# Replacements in a minibinder against a polyketide cyclase

A tryptophan on a helix of the target, a polyketide cyclase from Pseudonardiaceae, met two separate stretches of the starting 73-residue minibinder.

Target sequence: MDMDRIEREIQIDAPPQRVWDKLTEFFWVNEHGEQPAIETGTTFVAKDEKDVEYPTVIETSEPYTYLAYRWASAYPGRTPGSGDSTLVEFTLTEQAGGTRLRVVESGFATLPEHDGRQAFKDNSGGWDWVIEQLQTALA

Starting binder: SDFFRAPPPFFAFLRSYILLAVLKESGDGGISMADLQKAFREFMREYEKKNGGRIPDVEDLLEAFKEFLRRRR

Computed backbone of the complex, before any changes:
């Protein structure tokens, strides 16, 4: 299997606006309980349950159709840049009265080989989980 | 934690969802974000010990965290 790119696609019985809103509810809240603006160029720090930090940059935001962000998930705490990060793309297409959601994370092959392979394995499982939670929440 | 074996995409989003849901319910007179983050960290440590290995359903985790908070008040 090619270890540069993770791709998942699912059909959700909800309109794109509802899928977008639920998807973006997963983003980090600030110290005032507010989510970051989901806009091109926004930066924020996502954190896991142990407060491990994942600086994140939204590269493109086209509400209800396309969201792309970059992060260095293989190197927690690092601001994403060339050679240490991957790009996540969500594409939402209205289809058959619902939404076709496509998730792609790419660029693992631009990382040092060992780090890229580990991140690919880790994040593959993670996207399966995220997709399952989105389907459950939107059902 | 290593018990969940959950990778970064899941945990990076899960934490924010849970904390936001609780914060919205508590309103202005509720717990601070800093205290809530500390409580969630303690909760997850306890939860992982009891539930080992299995990645939780988000709604089950949210309800368990709300119960954890109730016990501390």
């Amino acid at each position: 299997m090619d270890m540069d790119r993770i791709e998942r696609e699912i059909q959700i019985d909800a309109p794109p606006q509802r899928v977008w809103d639920k998807l973006t509810e997963f983003f980090w809240v600030n110290e005032h309980g507010e989510q970051p603006a989901i806009e091109t160029g926004t930066t924020f720090v996502a954190k896991d349950e142990k407060d491990v930090e994942y600086p994140t940059v939204i590269e493109t935001s086209e509400p209800y159709t396309y969201l792309a962000y970059r992060w260095a998930s293989a190197y927690p705490g690092r601001t994403p840049g060339s050679g240490d990060s991957t790009l996540v793309e969500f594409t939402l297409t209205e289809q058959a009265g619902g939404t076709r959601l496509r998730v792609v994370e790419s660029g693992f092959a631009t990382l040092p080989e060992h780090d890229g392979r580990q991140a690919f394995k880790d994040n593959s499982g993670g996207w399966d989980w995220v997709i399952e939670q989105l389907q459950t929440a939107l059902a | 934690s290593d018990f969940f074996r959950a990778p970064p995409p899941f945990f990076a989003f899960l934490r924010s969802y849970i904390l936001l849901a609780v914060l919205k319910e508590s309103g202005d007179g509720g717990i601070s974000m800093a205290d809530l983050q500390k409580a969630f960290r303690e909760f997850m440590r306890e939860y992982e010990k009891k539930n080992g290995g299995r990645i939780p359903d988000v709604e089950d985790l949210l309800e368990a965290f709300k119960e954890f908070l109730r016990r501390r008040r």

Binding was never measured, and all structures and outcomes here were computed predictions.

That tryptophan, W129, lay against binder F10 and I55. The binder's first helix also covered the target's aromatic F26, F27, Y54, W71 and W127, and shared with the second helix a largely acidic target loop running from K47 to D51. Each mutant was made from, and compared with, the best design so far, called the reference.

## 1. F11W, Y17R, L20R and F40L

In this mutant, the predicted interaction with the target was weakened. Binder F11 and F40 had rested on target E49, Y17 on target F26, and L20 on target V29 and Q35. The arginines put charge where uncharged side chains had packed, but no reliable pose emerged to show which replacement mattered.

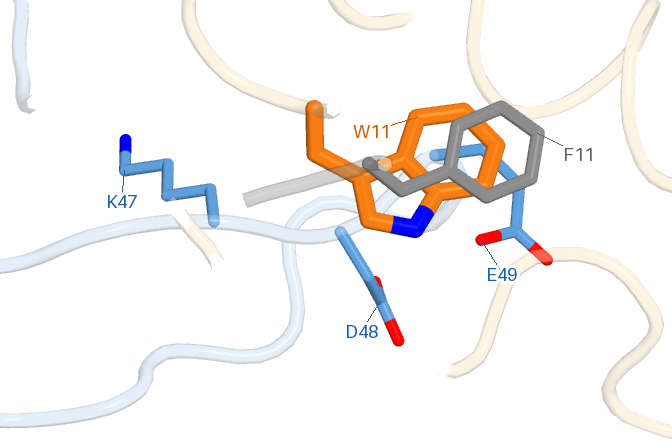
F11W is shown with the old side chain in gray, the new in orange, and target K47, D48 and E49 in blue. In every panel, a dashed line is a polar contact in that particular model; only those that persist from model to model count as bonds in the text.

## 2. F13L and R41E

The F13L, R41E mutant was predicted to be a worse binder than the reference. Binder F13 had sat among target F26, F27, W127 and V130, while R41, in the second helix, formed a salt bridge with target D51. The mutant could not be placed confidently, though reversing the charge beside an aspartate plausibly caused repulsion.

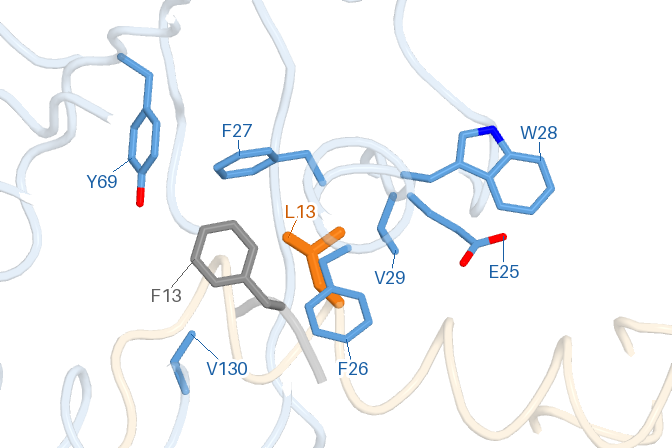
F13L is shown with target F26, F27 and V130.

## 3. R15W and S16V

The binder was modified through R15W and S16V, and its computed affinity fell. R15 had paired with target D51 and hydrogen-bonded to the target backbone at D48, as S16 did at F27. Tryptophan carries no charge and valine no hydroxyl, so polar anchoring probably suffered, although the new pose was uncertain.

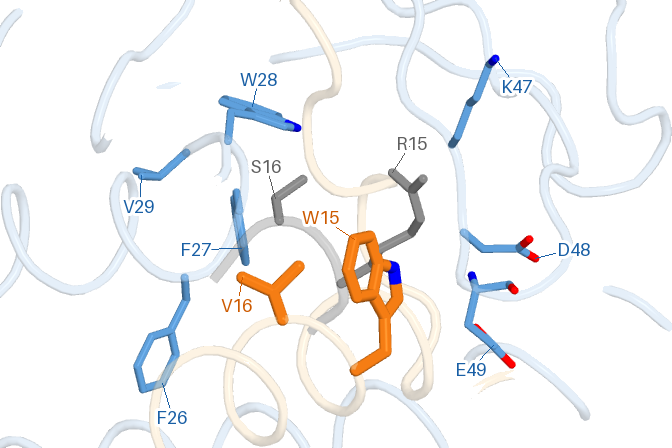
R15W and S16V appear with target F27, W28, K47 and D48.

## 4. A12P and F13A

With A12P and F13A, the modelled interaction was weakened. Binder A12 had only grazed target F26, A46 and K47, whereas F13 lay in the aromatic patch. Proline may have strained the first helix, or alanine left a gap; there was no dependable pose to distinguish these explanations.

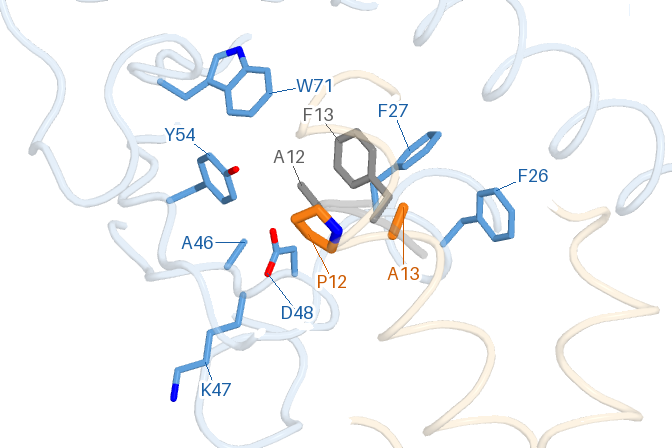
A12P and F13A appear with target F26, F27, A46 and W71.

## 5. F11Y and Y17R

The F11Y, Y17R mutant was expected to bind worse than the reference, still the starting design. It added a hydroxyl to the ring beside target D48 and E49 and removed the ring on target F26. Its placement was unresolved. Y17R had now appeared in two losing mutants, though never alone.

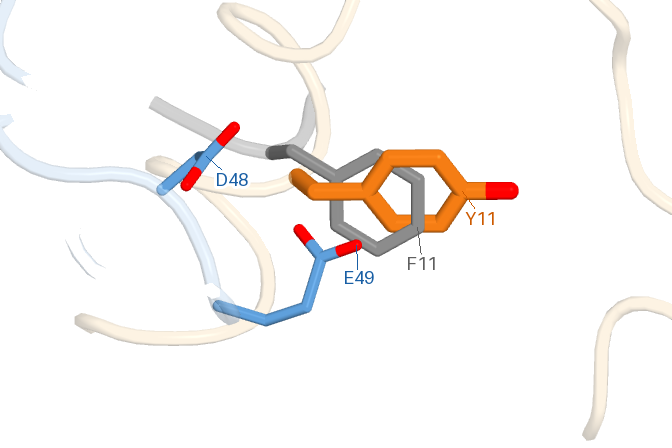
F11Y is drawn beside target D48 and E49.

## 6. A12I and S16N

After A12I and S16N, predicted affinity rose, and this mutant became the reference. Where alanine had hardly reached the target, binder I12 packed against target A46, D48, Y54 and W71. Binder N16 kept serine's hydrogen bond to the target F27 backbone and added one to that of F26. Better filling of a hydrophobic space, extra backbone bonding or both could explain the gain.

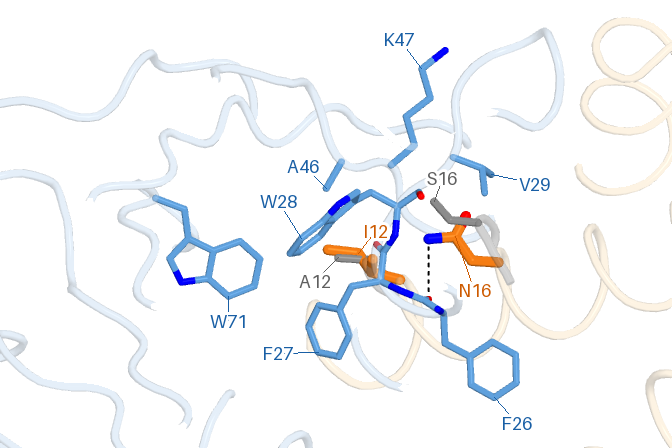
A12I and S16N are shown with target F26, F27, A46 and W71.

## 7. N16L and L20P

In the N16L, L20P mutant, the predicted interaction was greatly weakened. Leucine could not supply the side-chain hydrogen bonds that binder N16 made to target F26 and F27. Proline replaced a leucine lying on target E25 and V29, and may have disrupted the middle of the first helix. No trustworthy pose was available to check this.

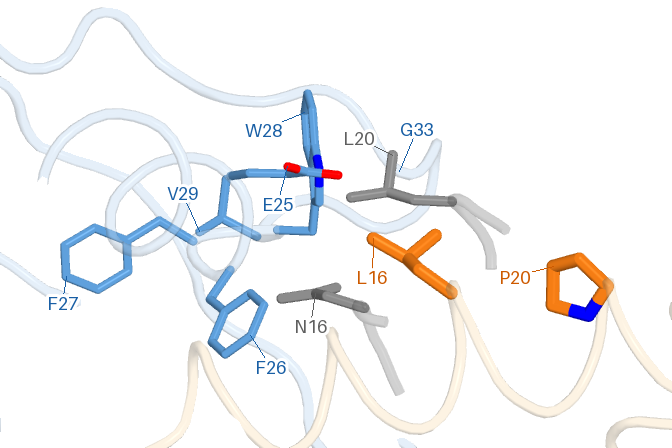
N16L and L20P are drawn with target E25, F26, F27 and V29.

## 8. F13M, L20W, K24N and V58I

This mutant was modelled as a worse binder than the reference. Binder M13 retained target F26, V130 and Q133 but lost F27, W129 and L134, and K24N removed a salt bridge to target E25. The larger W20 and I58 reached target G33 and Q133 respectively, apparently too little compensation.

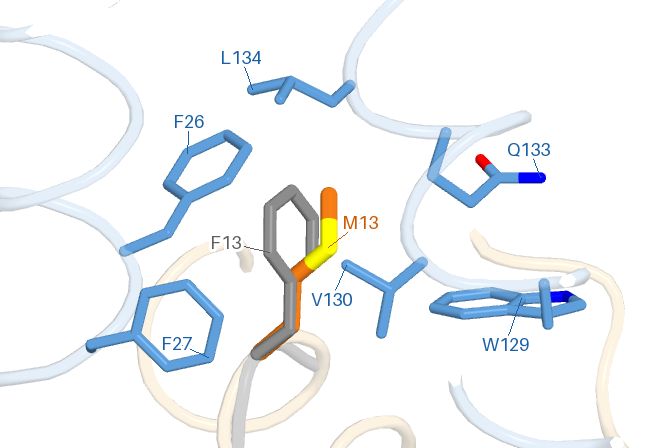
F13M appears with target F26, F27, W129 and V130.

## 9. R5Q and Q37E

When the binder received R5Q and Q37E, its computed affinity fell. R5, in the opening loop, had brushed target D122, which glutamine no longer steadily touched. Binder E37 lay loosely near target E31, K47 and D51, and binder M33 lost target E31. Both replacements made the binder more negative near acidic residues, a plausible penalty.

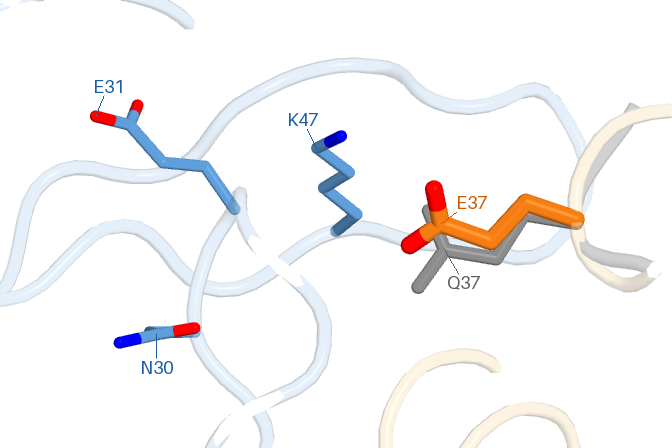
Q37E is shown near target N30, E31 and K47.

## 10. P7V and Q37Y

With P7V and Q37Y, the predicted interaction was roughly preserved, and the reference stayed. Binder V7 kept target D122 but lost N123 and G126, as did nearby binder P9. Meanwhile Y37 settled against target E31, which glutamine had only skimmed. These gains and losses may have cancelled.

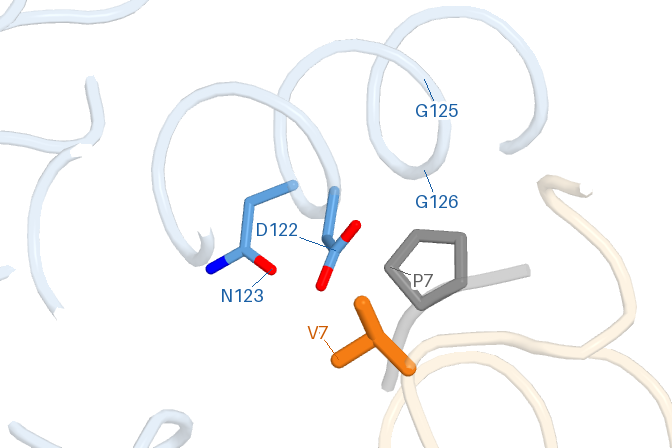
P7V is drawn with target D122, N123 and G126.

## 11. P9N and K50E

The P9N, K50E mutant was predicted to be a better binder than the reference and replaced it. Near the start of the first helix, N9 kept proline's contacts with target W71, N123, G126 and W127 and added a hydrogen bond to the N123 backbone. Binder position 50 made no lasting contact before or after, so P9N was the likelier contributor, though not isolated.

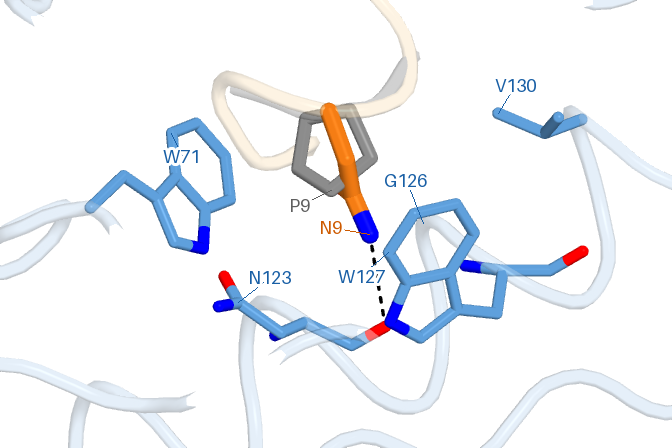
P9N appears among target W71, N123, G126 and W127.

## 12. P8M and F13Y

Through P8M and F13Y, the binder's modelled affinity fell sharply. P8 had rested on target Y54 and W71, and F13 on target F26, F27, V130 and Q133. Losing proline's rigidity or burying a hydroxyl could have been costly, but without a credible pose both remained guesses.

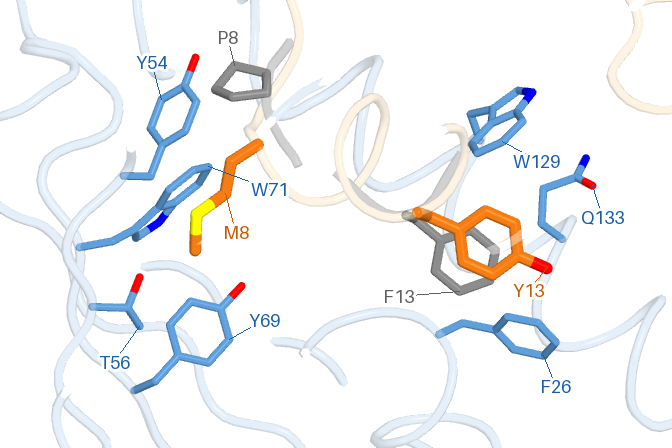
P8M and F13Y are shown with target F26, Y54, W71 and Q133.

## 13. F10L and I55K

In the F10L, I55K mutant, the computed interaction was weakened. Both original residues had touched target W129; binder K55 still did, but L10 moved to target W127 and V130 as the pose shifted. Binder N9 traded its hydrogen bond to target N123 for one to Y69 and lost packing, suggesting a poorer seat for the helix.

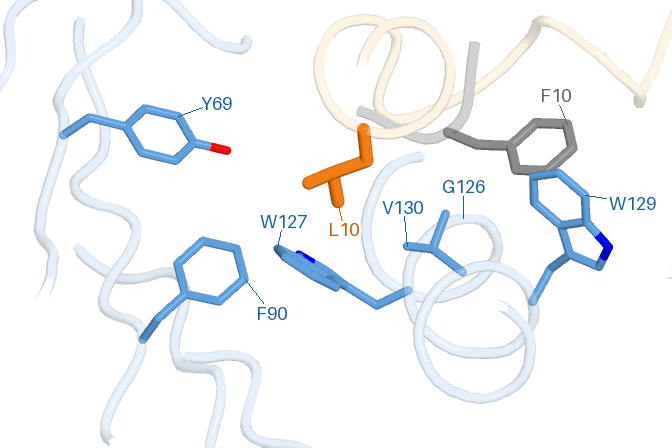
F10L is drawn with target W127, W129 and V130.

## 14. F10Q, F11R, F13P and A34K

This mutant was predicted to bind better than the reference and was carried forward. Where binder F11 had simply leaned on target E49, R11 formed salt bridges with target D48 and E49. Binder Q10 stayed on target W129, P13 packed against target F26, F27 and W129, and K34 scarcely met target E31. Binder K24 lost its bridge to target E25.

Matching the acidic loop's charge was a plausible source of the gain, though no replacement was isolated. In this combination, position 13 evidently did not need an aromatic ring.

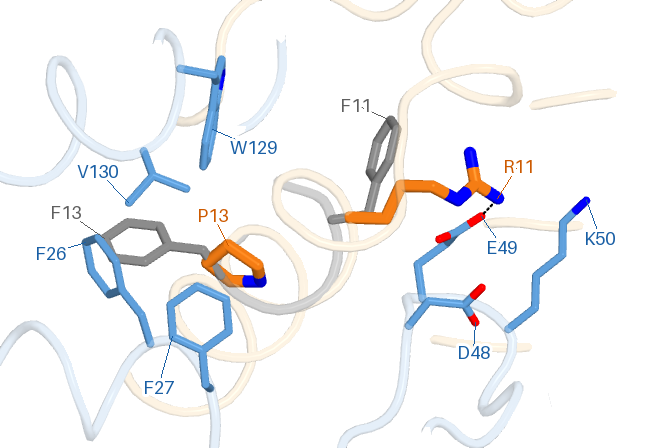
F11R and F13P appear with target F26, F27, D48, E49 and W129.

## 15. K24R and Q37I

The binder was modified through K24R and Q37I, and its predicted affinity rose, giving a new reference. R24 restored the salt bridge to target E25, despite the like charge of target K22 nearby. I37 packed against target E31, and binder K34 gained a backbone-to-backbone hydrogen bond with that residue. Isoleucine may have helped seat the second helix without adding negative charge.

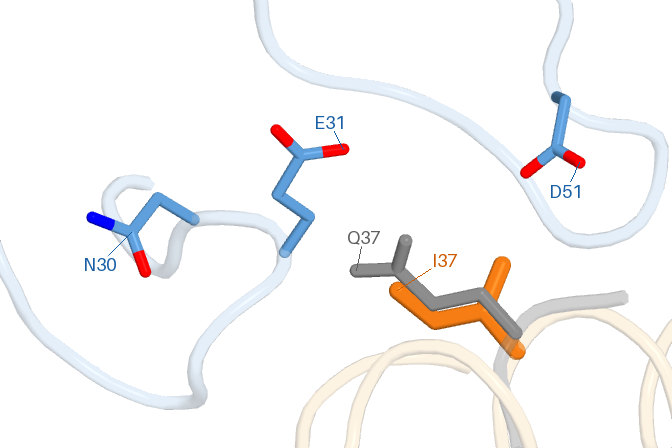
Q37I is shown beside target N30, E31 and D51.

## 16. R15M and L23R

With R15M and L23R, the modelled interaction was severely weakened. Binder M15 still lay against target D48 and E49 but lacked arginine's salt bridge to D51 and hydrogen bond to the D48 backbone. Binder position 23 only grazed target H32 and G33 either way, so the lost polar contacts seemed the likelier cause.

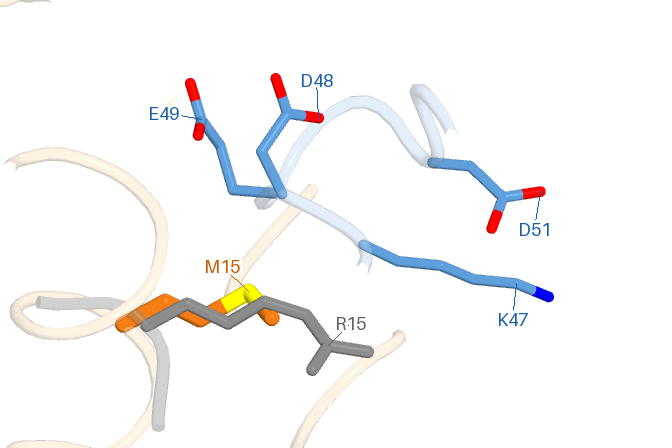
R15M is drawn with target K47, D48, E49 and D51.

## The resulting design

The best design was mutant 15, which had a confidently modelled interface and was predicted to bind far better than the start. It carried P9N, F10Q, F11R, A12I, F13P, S16N, K24R, A34K, Q37I and K50E.

Final binder: SDFFRAPPNQRIPLRNYILLAVLRESGDGGISMKDLIKAFREFMREYEKENGGRIPDVEDLLEAFKEFLRRRR

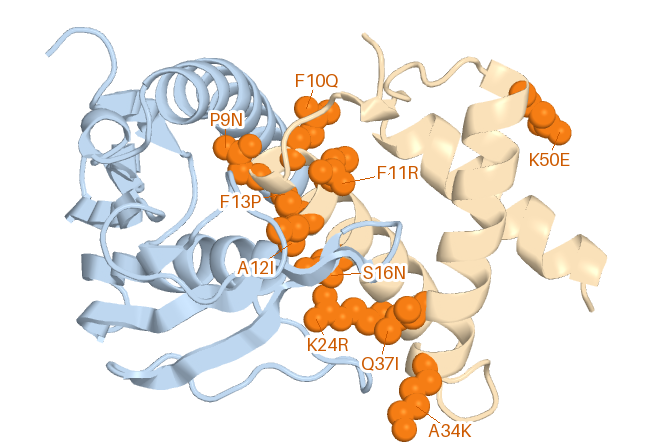
The final complex shows the target in pale blue, the binder in pale orange, and side chains that differ from the start as orange spheres.

The predictions favored positive side chains facing the target's acids: binder R11 at target D48 and E49, R15 and R41 at target D51, and R24 at target E25. They also favored asparagines at binder positions 9 and 16, bonding to the target backbone at N123 and F26. Compact nonpolar residues, binder P8, I12 and P13, covered the aromatic patch, while I37 met target E31 and binder Q10, L14 and V58 flanked target W129.

Mutants fared worse when they removed binder R15, placed glutamate at 37 or 41, or put a hydrophobic residue at 16. Proline depended on context, appearing in an improved mutant at 13 but in poorer ones at 12 and 20. Since replacements always came in groups, the predictions chiefly favored a combination: snug packing on the aromatics, amides against the target backbone, and arginine toward the acidic loop.